# Shaping a minibinder for an FMN reductase

The target is NADPH-dependent FMN reductase from Patulibacter.

Target sequence: MLRIQVLLASTRSKRFGERAAAWAMDRLDRRDDLRAELVDLREHPLPLYDLAVAPAHAGRTYPDDATAAWAGLVDGADGYVVVTPEYNHGYPAALKNALDHVSVELQRKPVAFVGYGGVGGARAVEQLRQVAVELEMAPLRHAVHVLPDLLVPALKAAAFDVEMLAPLDPKLDRLAADLVWWASALQTARAGT

Starting binder: SSEDIKAIAKELAEFVAYLNVNQAGLSNAQLREKFVAFFRELLKKYGMDDEEFIELVADEMFS

Here is the predicted structure of the unmutated complex.
């Protein structure tokens, strides 16, 4: 069974990302070819990056408990879905910091994106693709972009219902099918080495 | 009304697209201010006055 982590990148109070992540989790949980887990970065605080030994050279060994726990958590996944806003045309600092703390734990694993915001997080997603390449991940072509036509009514609602994002279900289904294909292939390749 | 919010969202999406094409020389704060002004007037056209909603949407779109 493939293990997929949905990374909730925003740590803001009243973040829309919580709603987008809930929608993504609900859709992924309907599949029988993966097990989805929500990883909320707000619940996994890390110090600002200050490691003396770069993670690429750490051999999965880290000097502090928070980094070691974070590294162990993400090492256990076969692939990732990053749910992200756009902050100053980039992705959240908390996500950059979390990614900077690890290396081999992410290598040879696929990553896909659910962006949201005024332009659906498009610029943040494109920056993350380059970071993913440097981390030796496989950033996937298909992404979901939650644009204002769905974002605005969802923000107005007194209570969020995942059905408010249902028009995007086919795009998330396509993303998930690609993610499973890549995660399965790369899991086999990692096991063969 | 749900139908009014959908119509408002569509007009906002079009205005955001306009701002992204016509943002030369404008800071993110200036773009946010233009968006907030537009959104407030749009809500008035639908008989709505909801500053908390305006700020919530603006914060998600111009963070």
């Amino acid at each position: 069974m493939l293990r997929i982590q949905v990374l909730l990148a925003s740590t803001r109070s009243k973040r829309f990302g919580e709603r987008a992540a809930a929608w993504a989790m609900d859709r992924l949980d309907r599949r029988d070819d993966l097990r989805a887990e929500l990883v909320d970065l707000r619940e996994h605080p890390l110090p600002l990056y200050d490691l003396a030994v770069a993670p690429a050279h750490a051999g999965r060994t880290y000097p502090d408990d928070a980094t070691a726990a974070w590294a162990g958590l993400v090492d256990g996944a076969d692939g990732y879905v990053v749910v992200t806003p756009e902050y100053n045309h980039g992705y959240p600092a908390a996500l950059k910091n979390a990614l900077d703390h690890v290396s081999v734990e992410l290598q040879r694993k696929p990553v896909a994106f659910v962006g949201y915001g005024g332009v659906g997080g498009a610029r943040a997603v494109e920056q993350l693709r380059q970071v993913a390449v440097e981390l030796e991940m496989a950033p996937l072509r298909h992404a979901v972009h939650v644009l204002p036509d769905l974002l605005v009514p969802a923000l107005k609602a007194a209570a969020f219902d995942v059905e408010m994002l249902a028009p995007l279900d086919p795009k998330l289904d396509r993303l998930a099918a690609d993610l499973v294909w890549w995660a399965s292939a790369l899991q086999t390749a990692r096991a063969g080495t | 009304s749900s139908e009014d919010i959908k119509a408002i969202a569509k007009e906002l999406a079009e205005f955001v697209a306009y701002l992204n094409v016509n943002q030369a020389g404008l800071s993110n704060a200036q773009l946010r201010e233009k968006f907030v002004a537009f959104f407030r007037e749009l809500l008035k056209k639908y008989g709505m006055d909801d500053e908390e909603f305006i700020e919530l949407v603006a914060d998600e779109m111009f963070s």

Every structure and binding effect here is computed, and none has been measured.

## Helix 3 and the target's Phe16

Is Val16Thr/Glu60Trp likely to make the binder stickier toward the target?

Prediction: No, likely far less sticky. In the starting design, our first parent, Val16 on helix 1 rests against the target's Gly118. Glu60 on helix 3 forms a salt bridge with the target's Arg12, hydrogen-bonds to the backbone of Phe16 and leans on Phe16 and Leu155. The variant has no reliable bound structure, but tryptophan's bulk and lack of charge plausibly suit this spot poorly.

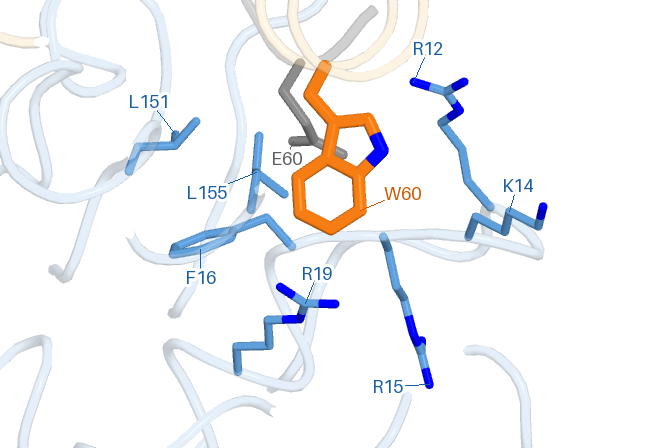
Glu60Trp near the target's Arg12, Phe16 and Leu155, with the old side chain gray, the new one orange and target residues blue. Dashes in these pictures mark polar contacts in a single prediction; the text goes by what most predictions agree on, which may be fewer bonds.

What happens to binding if we go with Ala9Ser/Asn28Gln/Glu60Ser?

Prediction: Binding gets much weaker. Ser60 only grazes the target, giving up the salt bridge and hydrogen bond, perhaps because it is too short. Ser9 on helix 1 keeps alanine's contacts with the target's Val152 and Pro153 but loses Asp149, while position 28 on helix 2 remains peripheral. The binder's Ser63 also loses its backbone hydrogen bond to the target's Asn88.

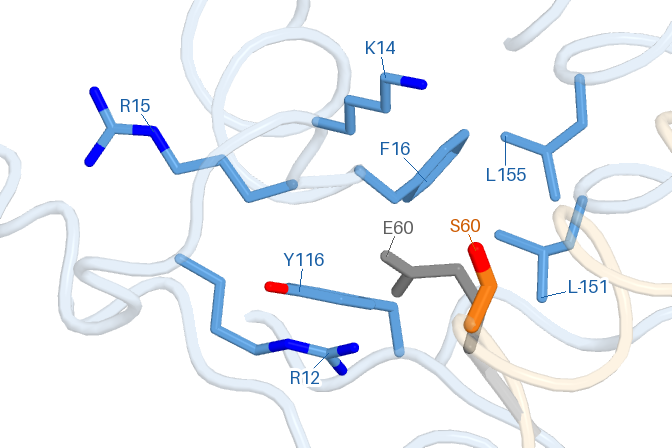
Glu60Ser beside the target's Arg12, Phe16 and Leu155.

## The surface from Pro148 to Lys156

How would binding shift if the binder took on Ala13Phe/Met61Phe?

Prediction: It would probably strengthen. Ala13 on helix 1 touches only the target's Pro148, whereas phenylalanine also reaches Leu147. On helix 3, Phe61 keeps methionine's contacts with the target's Gly118 and Pro148 and adds Gly117 and Leu151. Covering more nonpolar surface is a plausible explanation, though neither swap can be credited alone. This variant becomes the parent.

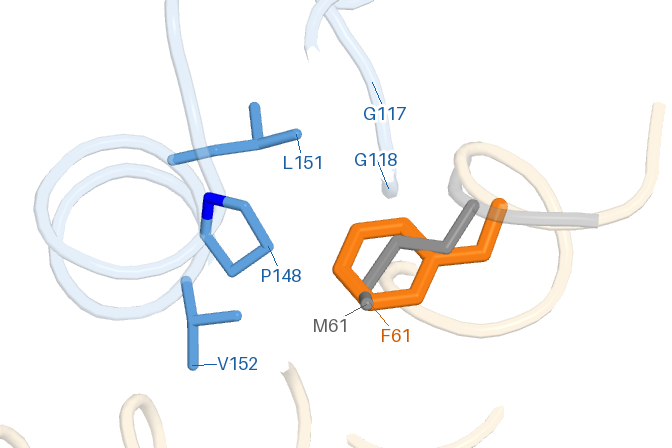
Met61Phe among the target's Gly117, Gly118, Pro148 and Leu151.

Is the Ile5Met/Ala9Gly variant a stronger binder?

Prediction: No, it binds about as well. Met5 on helix 1 lies against the target's Pro153 and Lys156, just as isoleucine does. Gly9, lacking alanine's methyl group, only brushes the target, while the binder's Lys10 picks up a contact with the target's Asp149. Small gains and losses may cancel, and the parent stays.

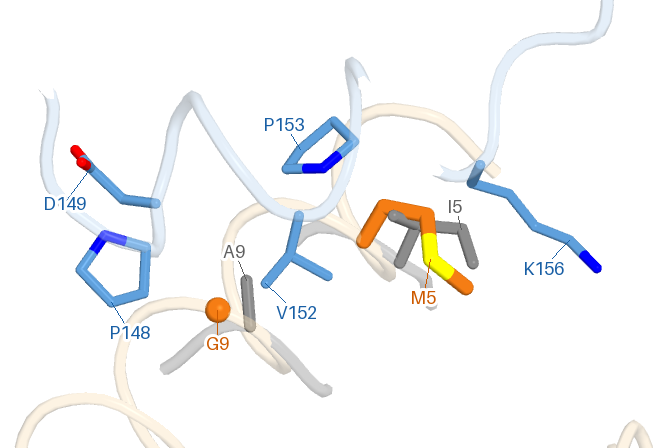
Ile5Met and Ala9Gly facing the target's Val152, Pro153 and Lys156.

True or false: relative to the parent, Ile5Phe/Phe13Leu/Glu60Arg would favor binding.

Prediction: False; it would strongly disfavor binding. With no dependable placement for the variant, we can only reason from the parent. The swaps at 5 and 13 reshape nonpolar contacts, while Arg60 puts a positive charge where glutamate pairs with the target's Arg12. Repulsion is a reasonable suspect.

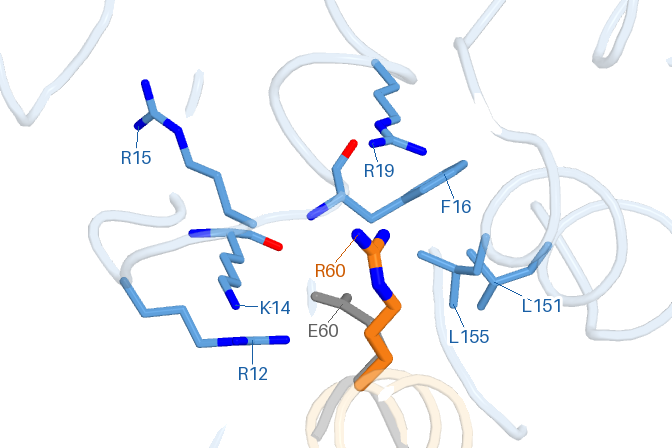
Glu60Arg laid onto the parent's pose, near the target's Arg12, Lys14 and Arg15.

## The binder's tail and helix 3

Is Ala9Met/Phe13Leu/Ser63Tyr likely to make the binder stickier?

Prediction: No, likely less sticky. Ser63, the binder's last residue, hydrogen-bonds to the target's Arg12 and, backbone to backbone, to Asn88. Tyrosine touches both and still meets Tyr87, but makes neither bond, which may account for the decline. Leu13 also loses the target's Leu147, and Met9 reaches nothing that alanine does not.

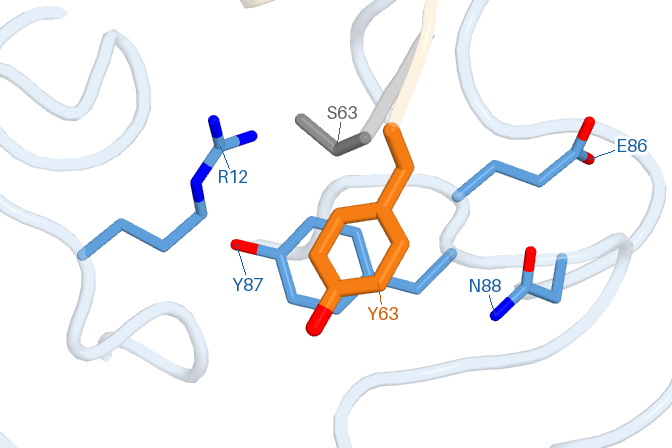
Ser63Tyr next to the target's Arg12, Tyr87 and Asn88.

What happens to binding if we go with Ile5Leu/Phe53Val/Glu60Lys?

Prediction: Binding weakens sharply. The variant cannot be placed on the target with any certainty. In the parent, Phe53 on helix 3 spans the target's Val152, Leu155 and Lys156, a lot of ground for valine to cover. Lys60 again reverses the charge near the target's Arg12. Either could outweigh the conservative swap at position 5.

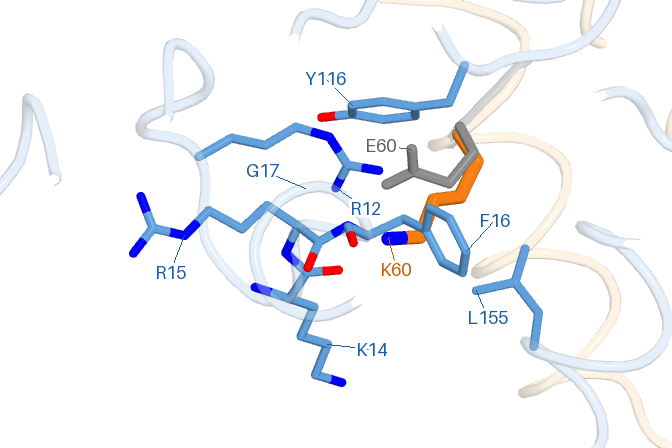
Glu60Lys laid onto the parent's pose, near the target's Arg12, Lys14 and Phe16.

## Position 61 and the target's Gly118

How would binding shift if the binder took on Phe13Leu/Met48Ser/Phe61Met?

Prediction: It would probably not shift much. Leu13 trades the target's Leu147 for Asp149 while keeping Pro148. Met61 loses Gly117 but holds Gly118, Pro148 and Leu151, and Ser48, in a binder loop, gives up only a faint contact with the target's Lys156. Aromatic rings at 13 and 61 therefore seem optional when other nonpolar side chains stand in. The parent is unchanged.

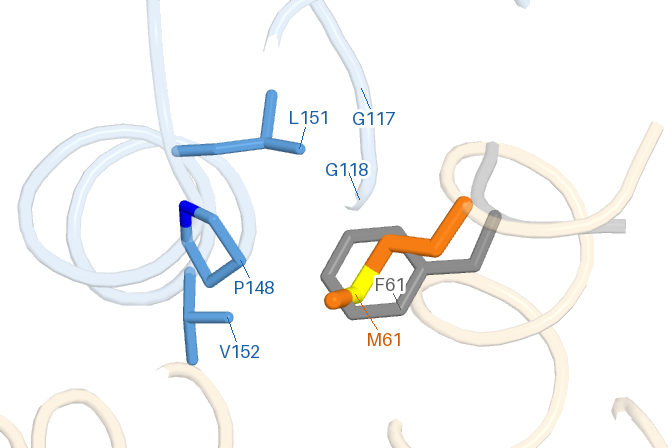
Phe61Met by the target's Gly118, Pro148 and Leu151.

Is the Ile5Met/Leu12Ala/Phe61Leu variant a stronger binder?

Prediction: Yes, stronger. Met5 keeps the target's Pro153 and Lys156, Leu61 keeps Gly118, Pro148 and Leu151 while losing Gly117, and Ala12 on helix 1 lets go of Val152. Those contacts alone do not explain a gain. Elsewhere, the binder's Ala9 and Phe13 now meet the target's Asp149, and Met48 settles against Lys156, so smaller side chains may let the helices seat better. All three swaps are carried forward.

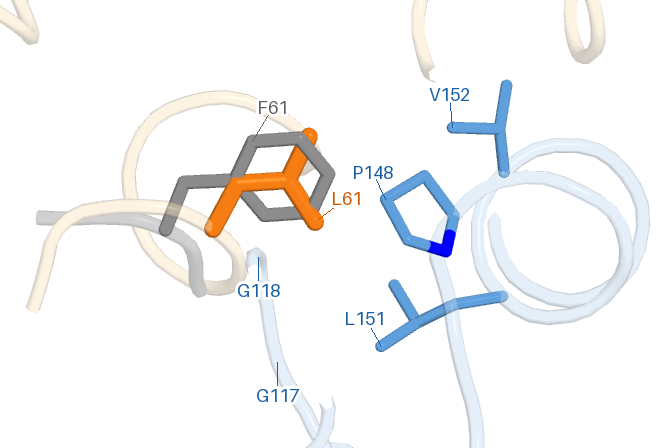
Phe61Leu with the target's Gly118, Pro148 and Leu151.

True or false: relative to this parent, Asp59Glu/Leu61Phe/Ser63Pro would favor binding.

Prediction: False; it would disfavor binding. Glu59 on helix 3 adds a salt bridge to the target's Arg12, and Phe61 adds Gly117 and Val152. Pro63, however, loses serine's hydrogen bonds to the backbone of the target's Glu86 and Asn88; proline has neither a hydroxyl nor a backbone NH to offer. The binder's Leu56 and Val57 also shed nonpolar contacts, and together these losses may dominate.

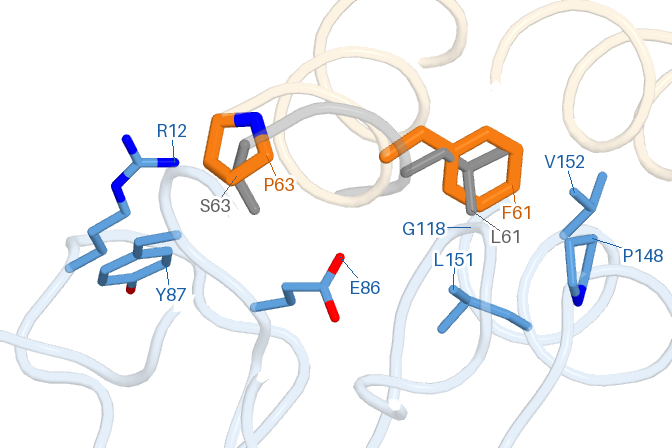
Leu61Phe and Ser63Pro near the target's Tyr87, Gly118 and Pro148.

## Helix 1 and the target's Asp149

Is Ala9Ser/Phe13Gln/Ser63Thr likely to make the binder stickier?

Prediction: No, likely less sticky. Ser9 and Gln13 both gain hydrogen bonds to the backbone of the target's Asp149, and Thr63 preserves serine's contacts. But Gln13 loses the target's Leu147 and brings a polar amide against Pro148. Polar groups must shed water to enter an interface, and the new bonds may not repay that cost.

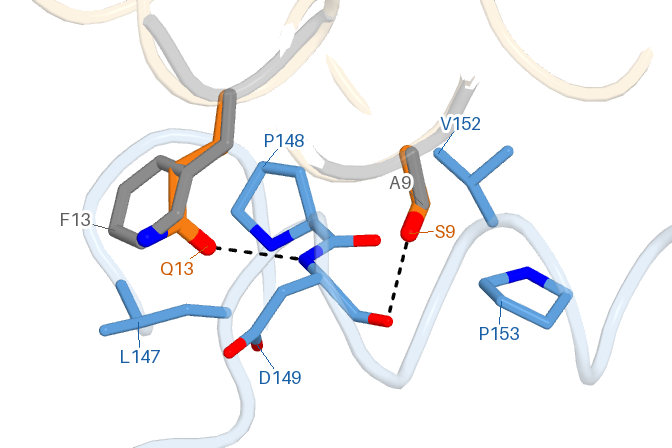
Ala9Ser and Phe13Gln along the target's Leu147, Pro148 and Asp149.

What happens to binding if we go with Met5Val/Ala9Arg/Glu60Ile?

Prediction: Binding gets far weaker. No trustworthy complex emerges, so the cause is uncertain. Val5 shortens the side chain facing the target's Pro153 and Lys156, and Arg9 puts a long, charged group where alanine sits close to Val152. Isoleucine's side chain cannot replace Glu60's hydrogen bond to the backbone of the target's Phe16.

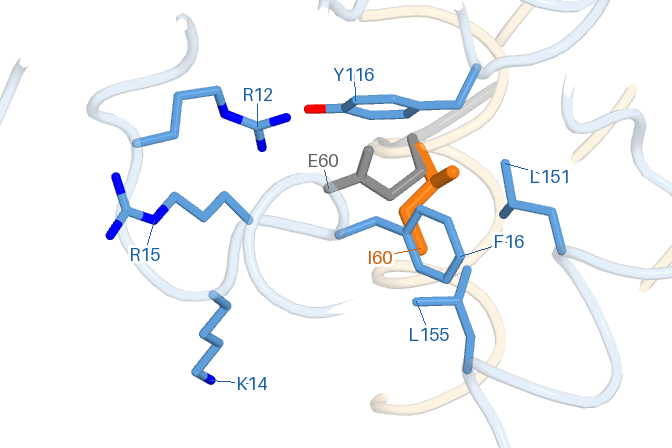
Glu60Ile laid onto the parent's pose, beside the target's Phe16 and Leu155.

How would binding shift if the binder took on Phe13Asp/Phe39Met/Val57Leu?

Prediction: It would likely weaken a great deal. Asp13 loses the target's Leu147 and places a negative charge close to Asp149, probably an unfavorable pairing. Met39 on helix 2 drops a light contact with the target's Val152, while Leu57 on helix 3 keeps Val152 and Leu155. The binder's Leu61 also loses Gly118 and Pro148, suggesting that the disturbance spreads.

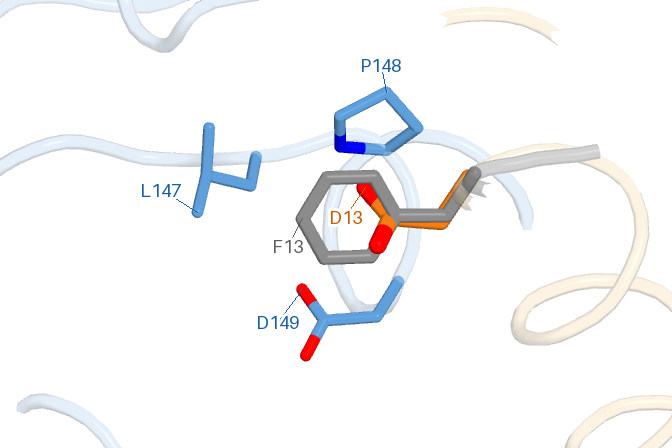
Phe13Asp near the target's Leu147, Pro148 and Asp149.

## Side chains along the three helices

Is the Glu52Lys/Asp59Glu/Glu60Gln variant a stronger binder?

Prediction: No, it's a weaker binder. Lys52 on helix 3 forfeits glutamate's salt bridge with the target's Lys14. Glu59 forms a salt bridge with the target's Arg12 but loses a backbone hydrogen bond to it. Gln60 keeps glutamate's contacts and adds a hydrogen bond to the backbone of the target's Lys14, which may be why the decline is milder than with other swaps at 60. Removing negative charge opposite a positive patch probably still costs something.

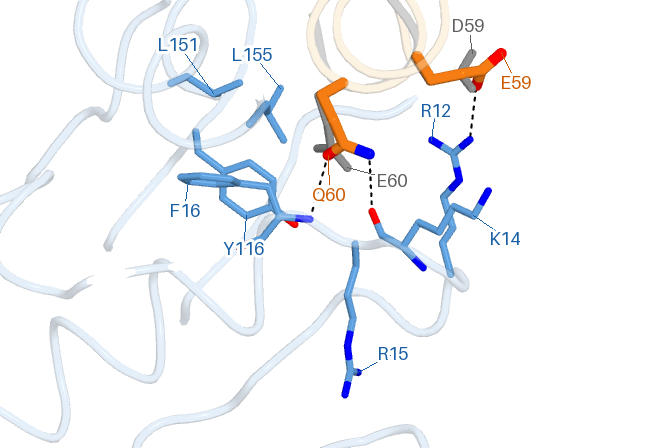
Glu60Gln and Asp59Glu beside the target's Arg12, Lys14 and Phe16.

True or false: relative to the parent, Ala9Gly/Leu31Lys/Lys34Ile would favor binding.

Prediction: True. Positions 31 and 34 on helix 2 make no lasting contact with the target before or after, and Gly9 only skims the surface alanine rests on. Meanwhile, the binder's Met5 gains the target's Val152, and Val16 gains Pro148. Helix 1 may be settling closer, but Gly9 brought no gain alongside Ile5Met earlier, so the surrounding sequence or the helix 2 swaps may matter. All three are kept.

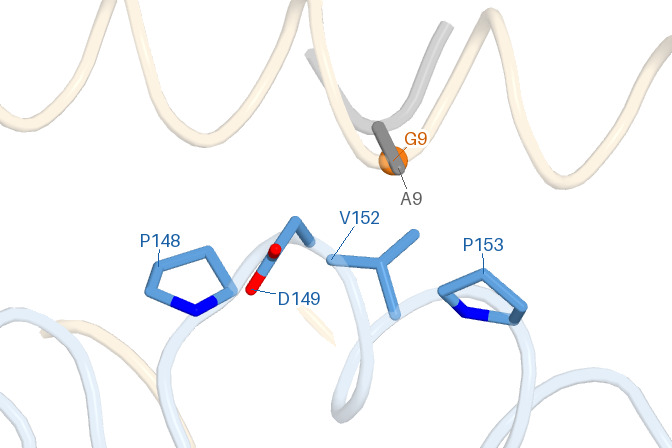
Ala9Gly opposite the target's Pro148, Asp149, Val152 and Pro153.

## What this target wants

That last variant is the best overall, predicted to bind far better than the start. It carries Ile5Met/Ala9Gly/Leu12Ala/Ala13Phe/Leu31Lys/Lys34Ile/Met61Leu.

Final binder: SSEDMKAIGKEAFEFVAYLNVNQAGLSNAQKREIFVAFFRELLKKYGMDDEEFIELVADELFS

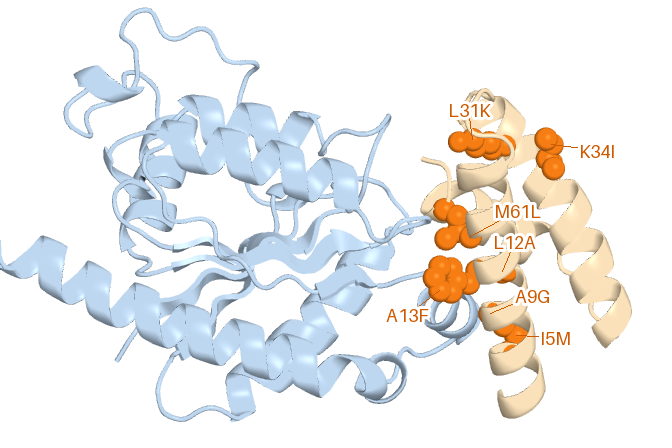
The final complex, with the target pale blue, the binder pale orange and side chains that differ from the start as orange spheres.

Because every step combines swaps, lessons about single positions are inferences. The predictions favor nonpolar cover for the target's Gly118 and its Leu147 to Lys156 stretch, supplied by the binder's Met5, Phe13, Val16, Phe39, Met48, Phe53, Leu56, Val57 and Leu61. Small residues suit positions 9 and 12, and extra bulk at 61 is unnecessary.

Around that core, they favor acidic binder residues: Asp50 for the target's Lys156, Glu52 for Lys14, Asp59 for Arg12 and, above all, Glu60 by the backbone of Phe16. Ser63 supplies hydrogen bonds to the target's Glu86 to Asn88 loop.

They disfavor replacing Glu60, putting a polar or especially an acidic side chain at 13, adding bulk at 9, or exchanging Ser63 for a residue that gives up its hydrogen bonds.